The binder covers an acidic surface of a DUF3887 domain-containing protein from Tenacibaculum. Strands there expose aromatic and aliphatic side chains among glutamates, bordered by a short loop and a helix.

Target sequence: MKKMICIILLLCVSQVSFAQTDADYEKLVEKITDLINTKDIKSIYDLFSEPLKKENSFENFEKSILGYQEELGKITSTEFWMEGELGNCYLLEFEQASMVLIVKLLSDNKISVFNVEEY

The starting design is a helical minibinder of 71 residues: SMEVREAIELIDLLQRRHDEGASRDEKRAIMQALREVAKQASPEELEEVYDVGVQRHDEAFVRMYLRMVTA

Predicted complex (target, then binder):
């Protein structure tokens, strides 16, 4: 118990210097939400890193995202959930259901991980 | 075991602080602590953490916390 509390306090102090990175993710998620709701999936895909594009064709990506929008409606809100090894995880509230967005930015602000999943 | 107890306590804390609207920095710190405990846990211990965790919290939340610290 005491060791766990001390570790948390130490990590909190060491993390203060990186507040700007969180702002980048907030802006990205706002943009992604707007682009999904207006069906501008190409603009999201243009943010992908080249390796991510090689793993995911635009045609398949667009079909997947528009499929969710058709079934679930528009995204009405987002909430940061957690950060982990896979990236930042956000709750996406659609009109009909909740989904999860896992997203990771590279240092050049290109997207290296982009997953929208049921939870 | 000690690792299982610590992980469950951290998951309980993370869920409570999330529900209370805790800051990103605080949730990040709790996730880092959970990651350090999870690194010390055996696969069998992590399975027990999941089993106990879902008795106390929503399965999707427990699953995602553990996925995000063990990836």

All structures and outcomes here are computed, not measured. Each mutant is made from, and compared with, the template, meaning the best design so far. Mutated residues always belong to the binder.

Q: Arg35 in helix 2 forms a salt bridge with target Glu85, and Arg67 in helix 4 with target Glu117. Do Arg35 to Lys and Arg67 to Thr together strengthen predicted binding?

A: No, predicted binding gets weaker. Lys35 keeps its bridge, but Thr67 has none and only grazes target Leu86. Position 67 is the likelier cause, though the pair cannot establish that.

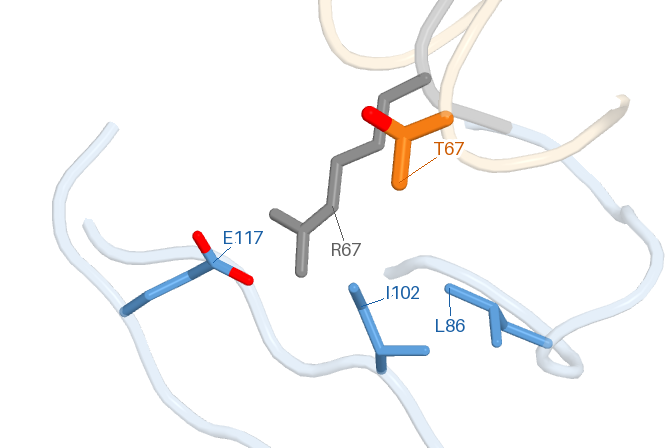
Arg67 to Thr, with the old side chain gray, the new one orange, and target Leu86, Ile102 and Glu117 blue. Here and below, any dashes link polar atoms that lie close in one sampled model; the text follows the consensus of the predictions, so the two can differ.

Q: Leu13 has no lasting target contact, while Arg24 in helix 2 pairs with target Asp22 and Glu26. After Leu13 to Arg and Arg24 to Val, does predicted binding go down?

A: Yes, it goes down. The mutant cannot be placed reliably, so its contacts are unknown, but valine cannot form salt bridges.

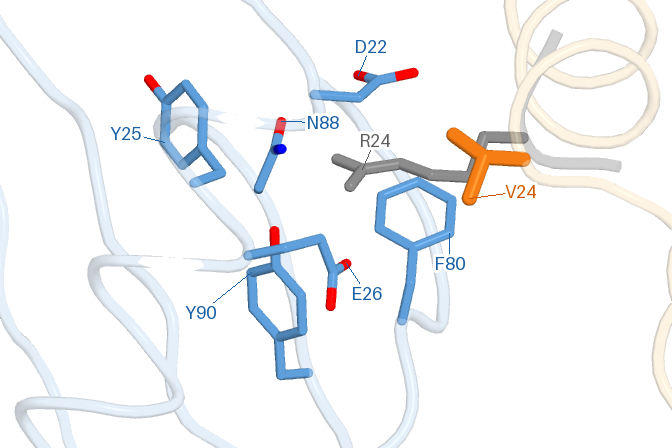
Arg24 to Val, near target Asp22, Glu26, Phe80 and Tyr90.

Q: Besides pairing with target Glu117, Arg67 rests against target Leu86. True or false: Arg67 to Ile changes predicted binding very little.

A: False; it deteriorates, and the binding arrangement becomes uncertain. A hydrophobic side chain probably cannot make up for the missing charge.

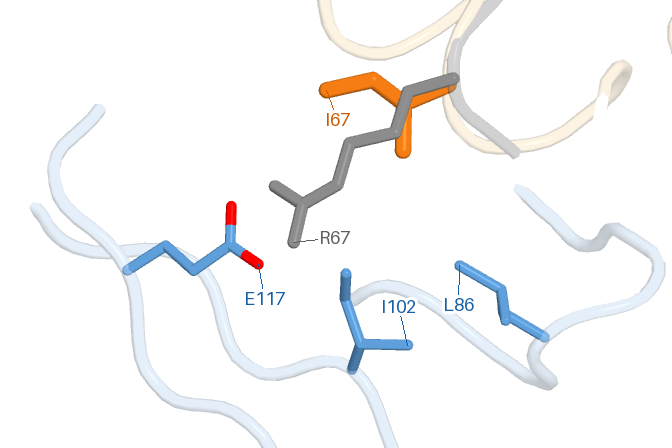
Arg67 to Ile, beside target Leu86, Ile102 and Glu117.

Q: Arg28 in helix 2 bridges to target Asp22 and Glu83, and Arg35 to target Glu85. Do Arg28 to Ile and Arg35 to Asp improve modelled binding?

A: No, they make it worse, and no dependable complex emerges. Removing positive charges and adding a negative one plausibly suits this acidic surface poorly.

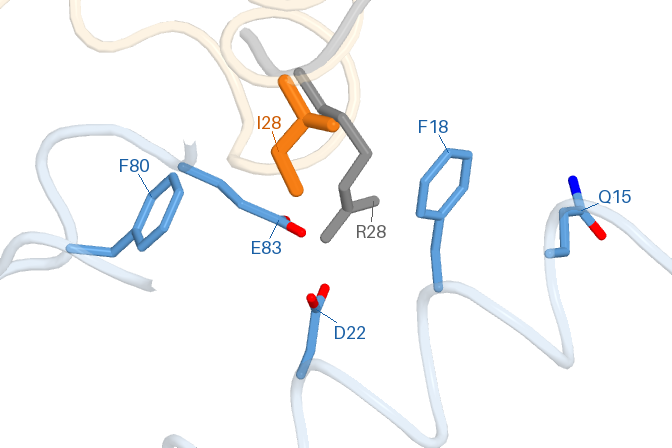
Arg28 to Ile, near target Asp22, Phe80 and Glu83.

Q: Arg28 to His alone replaces the partner of target Asp22 and Glu83. In which direction does predicted affinity shift?

A: Sharply downward, with no trustworthy placement. Histidine, shorter and mostly uncharged, probably loses the bridges. Why it fares worse than the previous double mutant is unexplained.

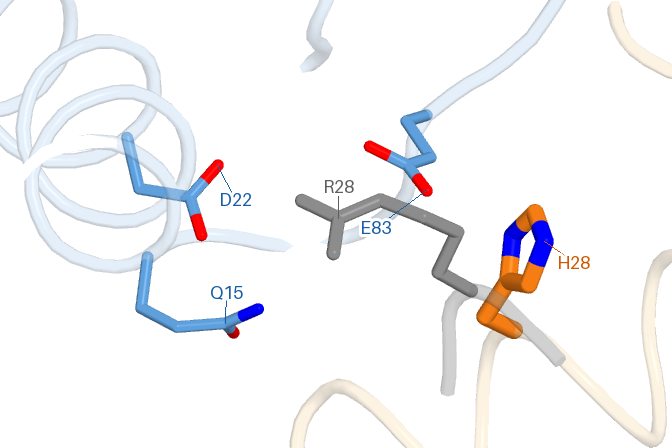
Arg28 to His, with target Gln15, Asp22 and Glu83.

Q: In helix 4, Phe61 lies against target Trp81 and Tyr65 against target Met82. Do Phe61 to Val and Tyr65 to Phe do anything to predicted binding?

A: Not really, and the template stays. Val61 and Phe65 keep the same partners, suggesting that other nonpolar side chains can serve here.

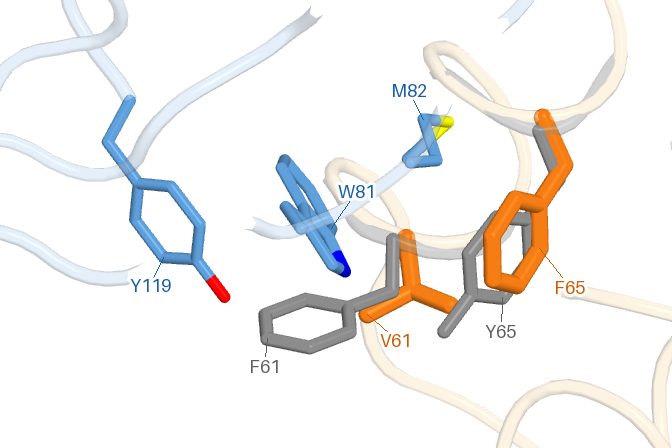
Phe61 to Val and Tyr65 to Phe, with target Trp81, Met82 and Tyr119.

Q: Arg28 pairs with target Asp22 and Glu83, and Ala60 in helix 4 touches target Tyr119. Do Arg28 to Asn and Ala60 to Met strengthen the modelled hold?

A: No, it weakens. Met60 also reaches target Trp81 and Val100, while Asn28 manages only a hydrogen bond to target Glu83. The added packing apparently fails to offset the lost bridges.

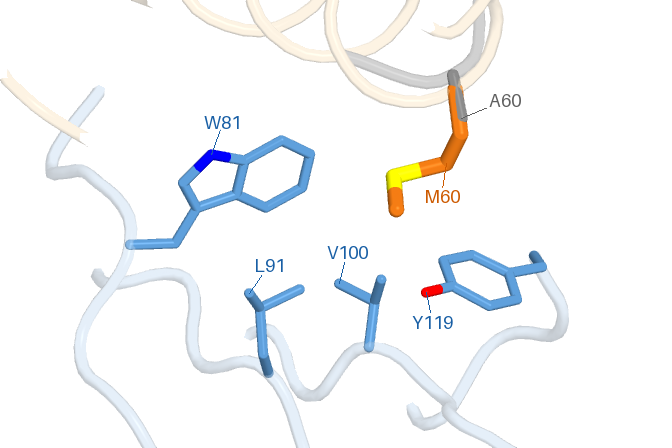
Ala60 to Met, among target Trp81, Leu91, Val100 and Tyr119.

Q: Ala60 touches target Tyr119, and Met68 in helix 4 nestles against target Met82, Gly84 and Leu86. After Ala60 to Val and Met68 to Asn, does predicted binding fall?

A: Yes, steeply, and the binder's position is unresolved. Asparagine may be too short to fill methionine's place, although Val60 could also contribute.

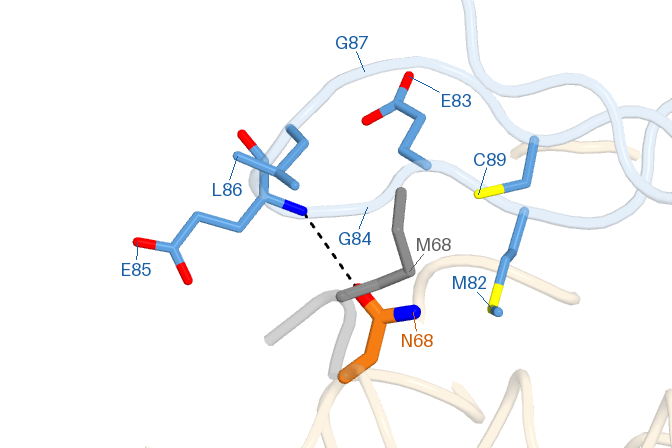
Met68 to Asn, beside target Met82, Gly84, Glu85 and Leu86.

Q: Beyond its bridges to target Asp22 and Glu26, Arg24 touches target Phe80 and hydrogen-bonds to target Tyr90. True or false: Arg24 to Asn changes predicted binding very little.

A: False; it deteriorates. Asn24 retains only the Phe80 contact, so arginine's length and charge both seem to matter.

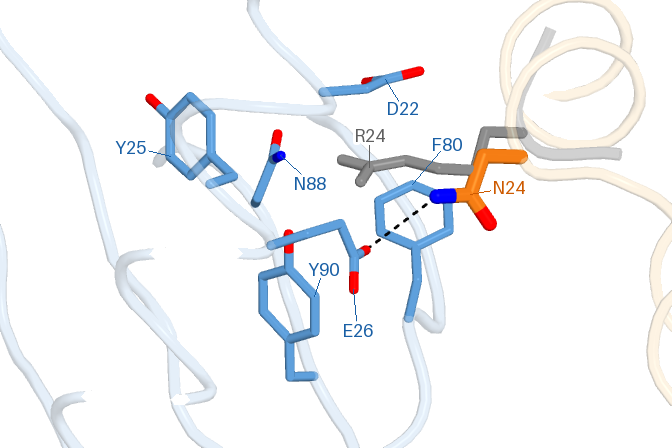
Arg24 to Asn, near target Asp22, Glu26, Phe80 and Tyr90.

Q: His18 in helix 1 leans on target Trp81, and Arg24 engages target Asp22 and Glu26. Do His18 to Leu and Arg24 to Tyr improve computed binding?

A: No, they make it much worse, leaving no reliable structure. Losing Arg24 probably hurts again, but the share due to Leu18 is unknown.

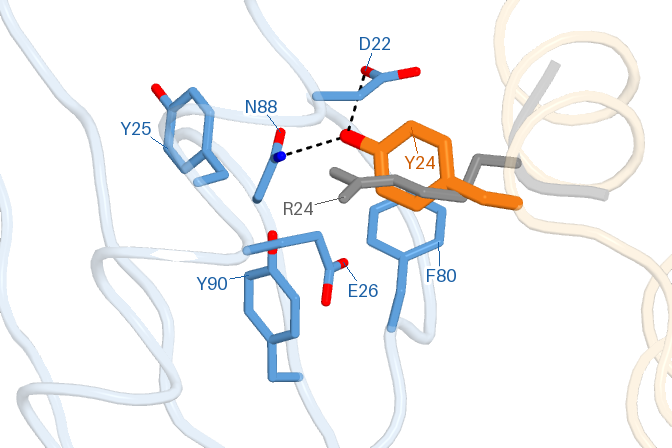
Arg24 to Tyr, with target Asp22, Glu26, Phe80 and Tyr90.

Q: Arg67 to Asp reverses the charge of the residue contacting target Leu86 and Glu117. Which way does predicted affinity move?

A: Downward. The new contacts are uncertain, but aspartate cannot form the bridge to Glu117 and may repel it.

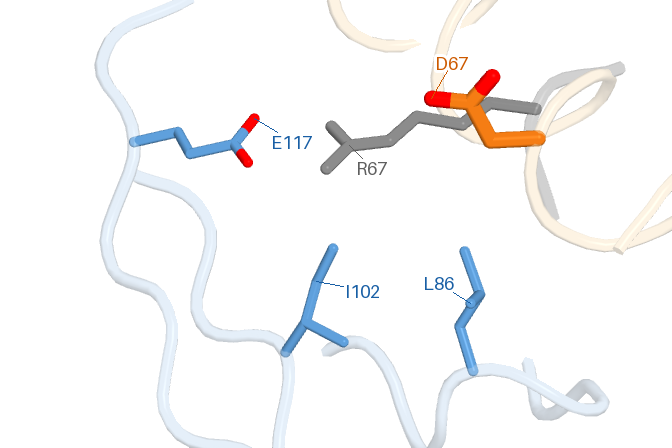
Arg67 to Asp, near target Leu86, Ile102 and Glu117.

Q: Leu10 in helix 1 makes no consistent target contact, and Tyr65 touches target Met82. Do Leu10 to Phe and Tyr65 to Arg affect predicted binding at all?

A: Yes, they weaken it greatly, and the complex is poorly defined. Arg65 may suit its nonpolar neighbor badly, or Phe10 may disturb the binder's fold.

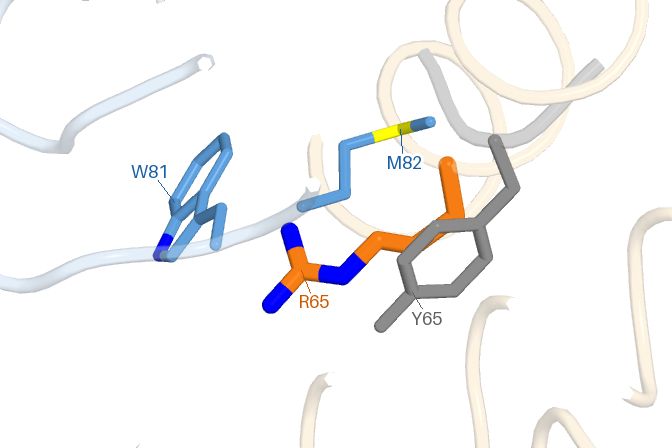
Tyr65 to Arg, beside target Trp81 and Met82.

Q: Arg67 to Met puts a long, uncharged side chain where arginine meets target Leu86 and Glu117. Does it strengthen predicted binding?

A: No, predicted binding gets weaker. Met67 still touches Leu86, and binder Met64 gains contact with target Ile102, so the missing salt bridge is the likely cost.

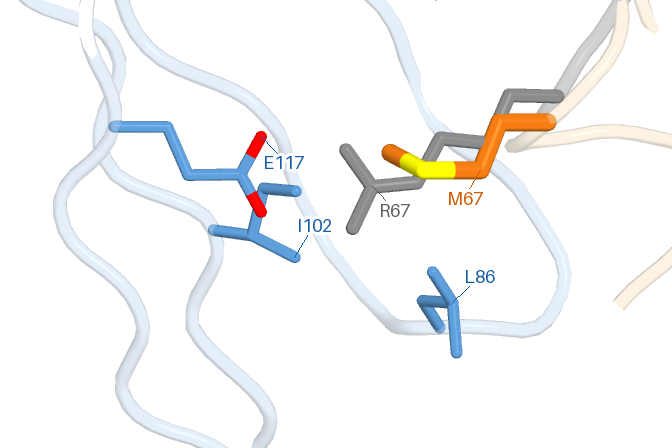
Arg67 to Met, with target Leu86, Ile102 and Glu117.

Q: Met68 sits against target Met82, Gly84 and Leu86, and its backbone hydrogen-bonds to that of target Glu85. After Met68 to Gln, does predicted binding go down?

A: No, it rises greatly, and this mutant becomes the template. Gln68 keeps those contacts, touches target Cys89 and hydrogen-bonds to the backbone of target Gly84, Glu85 and Leu86. Elsewhere, binder Arg24 gains a hydrogen bond to target Asn88, and binder Tyr65 to target Trp81. Glutamine probably combines methionine's reach with an amide suited to the loop, which the shorter asparagine may not manage.

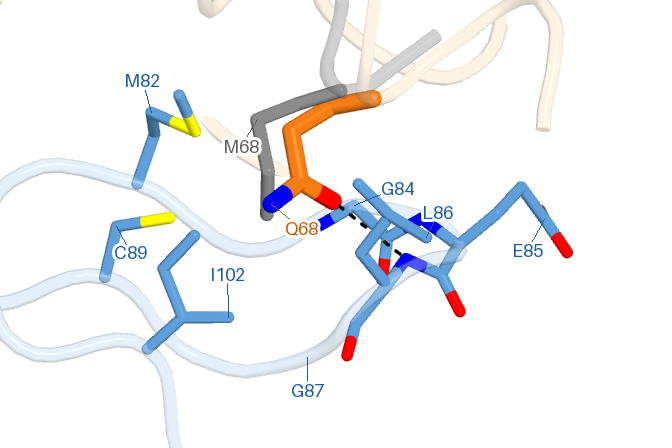
Met68 to Gln, beside target Met82, Gly84, Glu85, Leu86 and Cys89.

Q: His18 touches target Trp81, while Lys27 in helix 2 touches target Phe80 and hydrogen-bonds to the Trp81 backbone. True or false: His18 to Tyr with Lys27 to Leu changes predicted binding very little.

A: False; it improves, and both mutations join the template. Tyr18 stays on Trp81, while Leu27 has no regular target partner. Binder Arg24 gains a bridge to target Glu83 as binder Arg35 loses its own to target Glu85. These mixed changes do not clearly explain the gain.

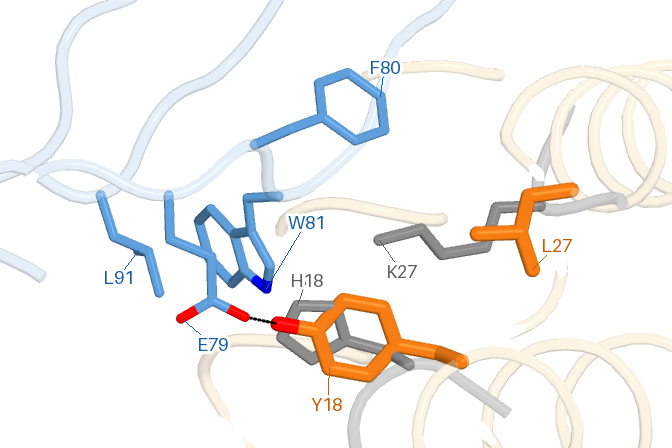
His18 to Tyr and Lys27 to Leu, with target Glu79, Phe80 and Trp81.

Q: In this template, Arg67 still contacts target Leu86 and Glu117. Does Arg67 to Glu improve predicted binding?

A: No, it makes it much worse. Glu67 loses the bridge and scarcely brushes Leu86, probably because Glu117 repels it.

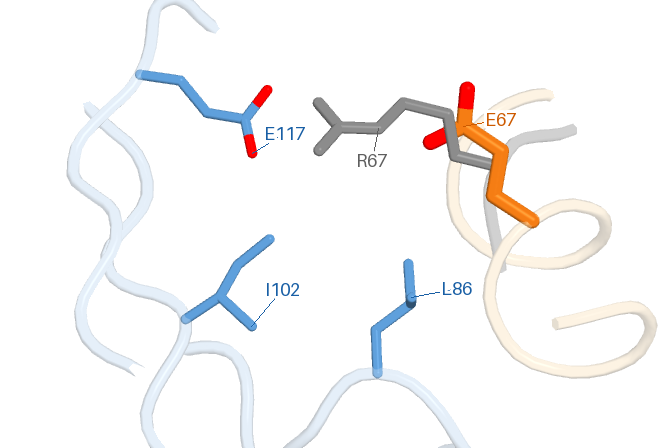
Arg67 to Glu, near target Leu86, Ile102 and Glu117.

Q: Leu14 in helix 1 has no persistent target contact, and Tyr65 rests on target Met82. Which way do Leu14 to Tyr and Tyr65 to Met shift predicted affinity?

A: Upward, and both are kept. Tyr14 hydrogen-bonds to the backbone of target Trp81 and joins Met65 against Met82. Binder Tyr18 now bonds to the backbone of target Phe80, and binder Arg35 regains its bridge. Tyrosines engaging the strand's backbone plausibly help, though neither mutation is tested alone.

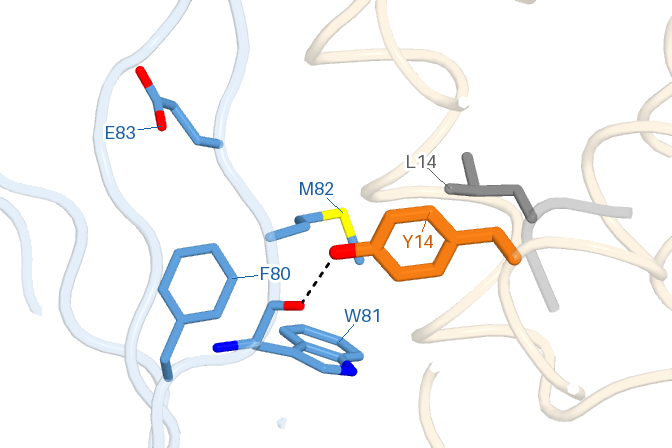
Leu14 to Tyr, beside target Phe80, Trp81, Met82 and Glu83.

The best design carries Leu14 to Tyr, His18 to Tyr, Lys27 to Leu, Tyr65 to Met and Met68 to Gln, and is predicted to bind far better than the start.

Its sequence: SMEVREAIELIDLYQRRYDEGASRDELRAIMQALREVAKQASPEELEEVYDVGVQRHDEAFVRMMLRQVTA

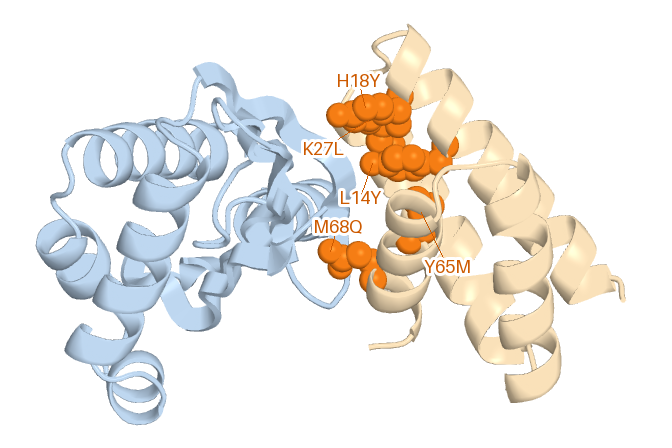
The whole final complex, with the target pale blue, the binder pale orange and side chains that differ from the start as orange spheres.

Against this target, the predictions favor long, positive side chains facing the acids: binder Arg24 and Arg28 toward the cluster of target Asp22, Glu26 and Glu83, and binder Arg67 toward target Glu117. They strongly favor glutamine at binder position 68, where it can bond to the target backbone from Gly84 to Gly87.

Around target Trp81 and Met82, they favor nonpolar or aromatic packing from binder positions 61, 64 and 65, with some latitude at 61 and 65. Tyrosines at binder positions 14 and 18 add backbone hydrogen bonds, although each is supported only alongside another mutation. The predictions disfavor neutralizing or reversing the arginines at 24, 28 and 67, even in exchange for more packing. On the weaker evidence of double mutants, they also disfavor asparagine at 68 and arginine at 65.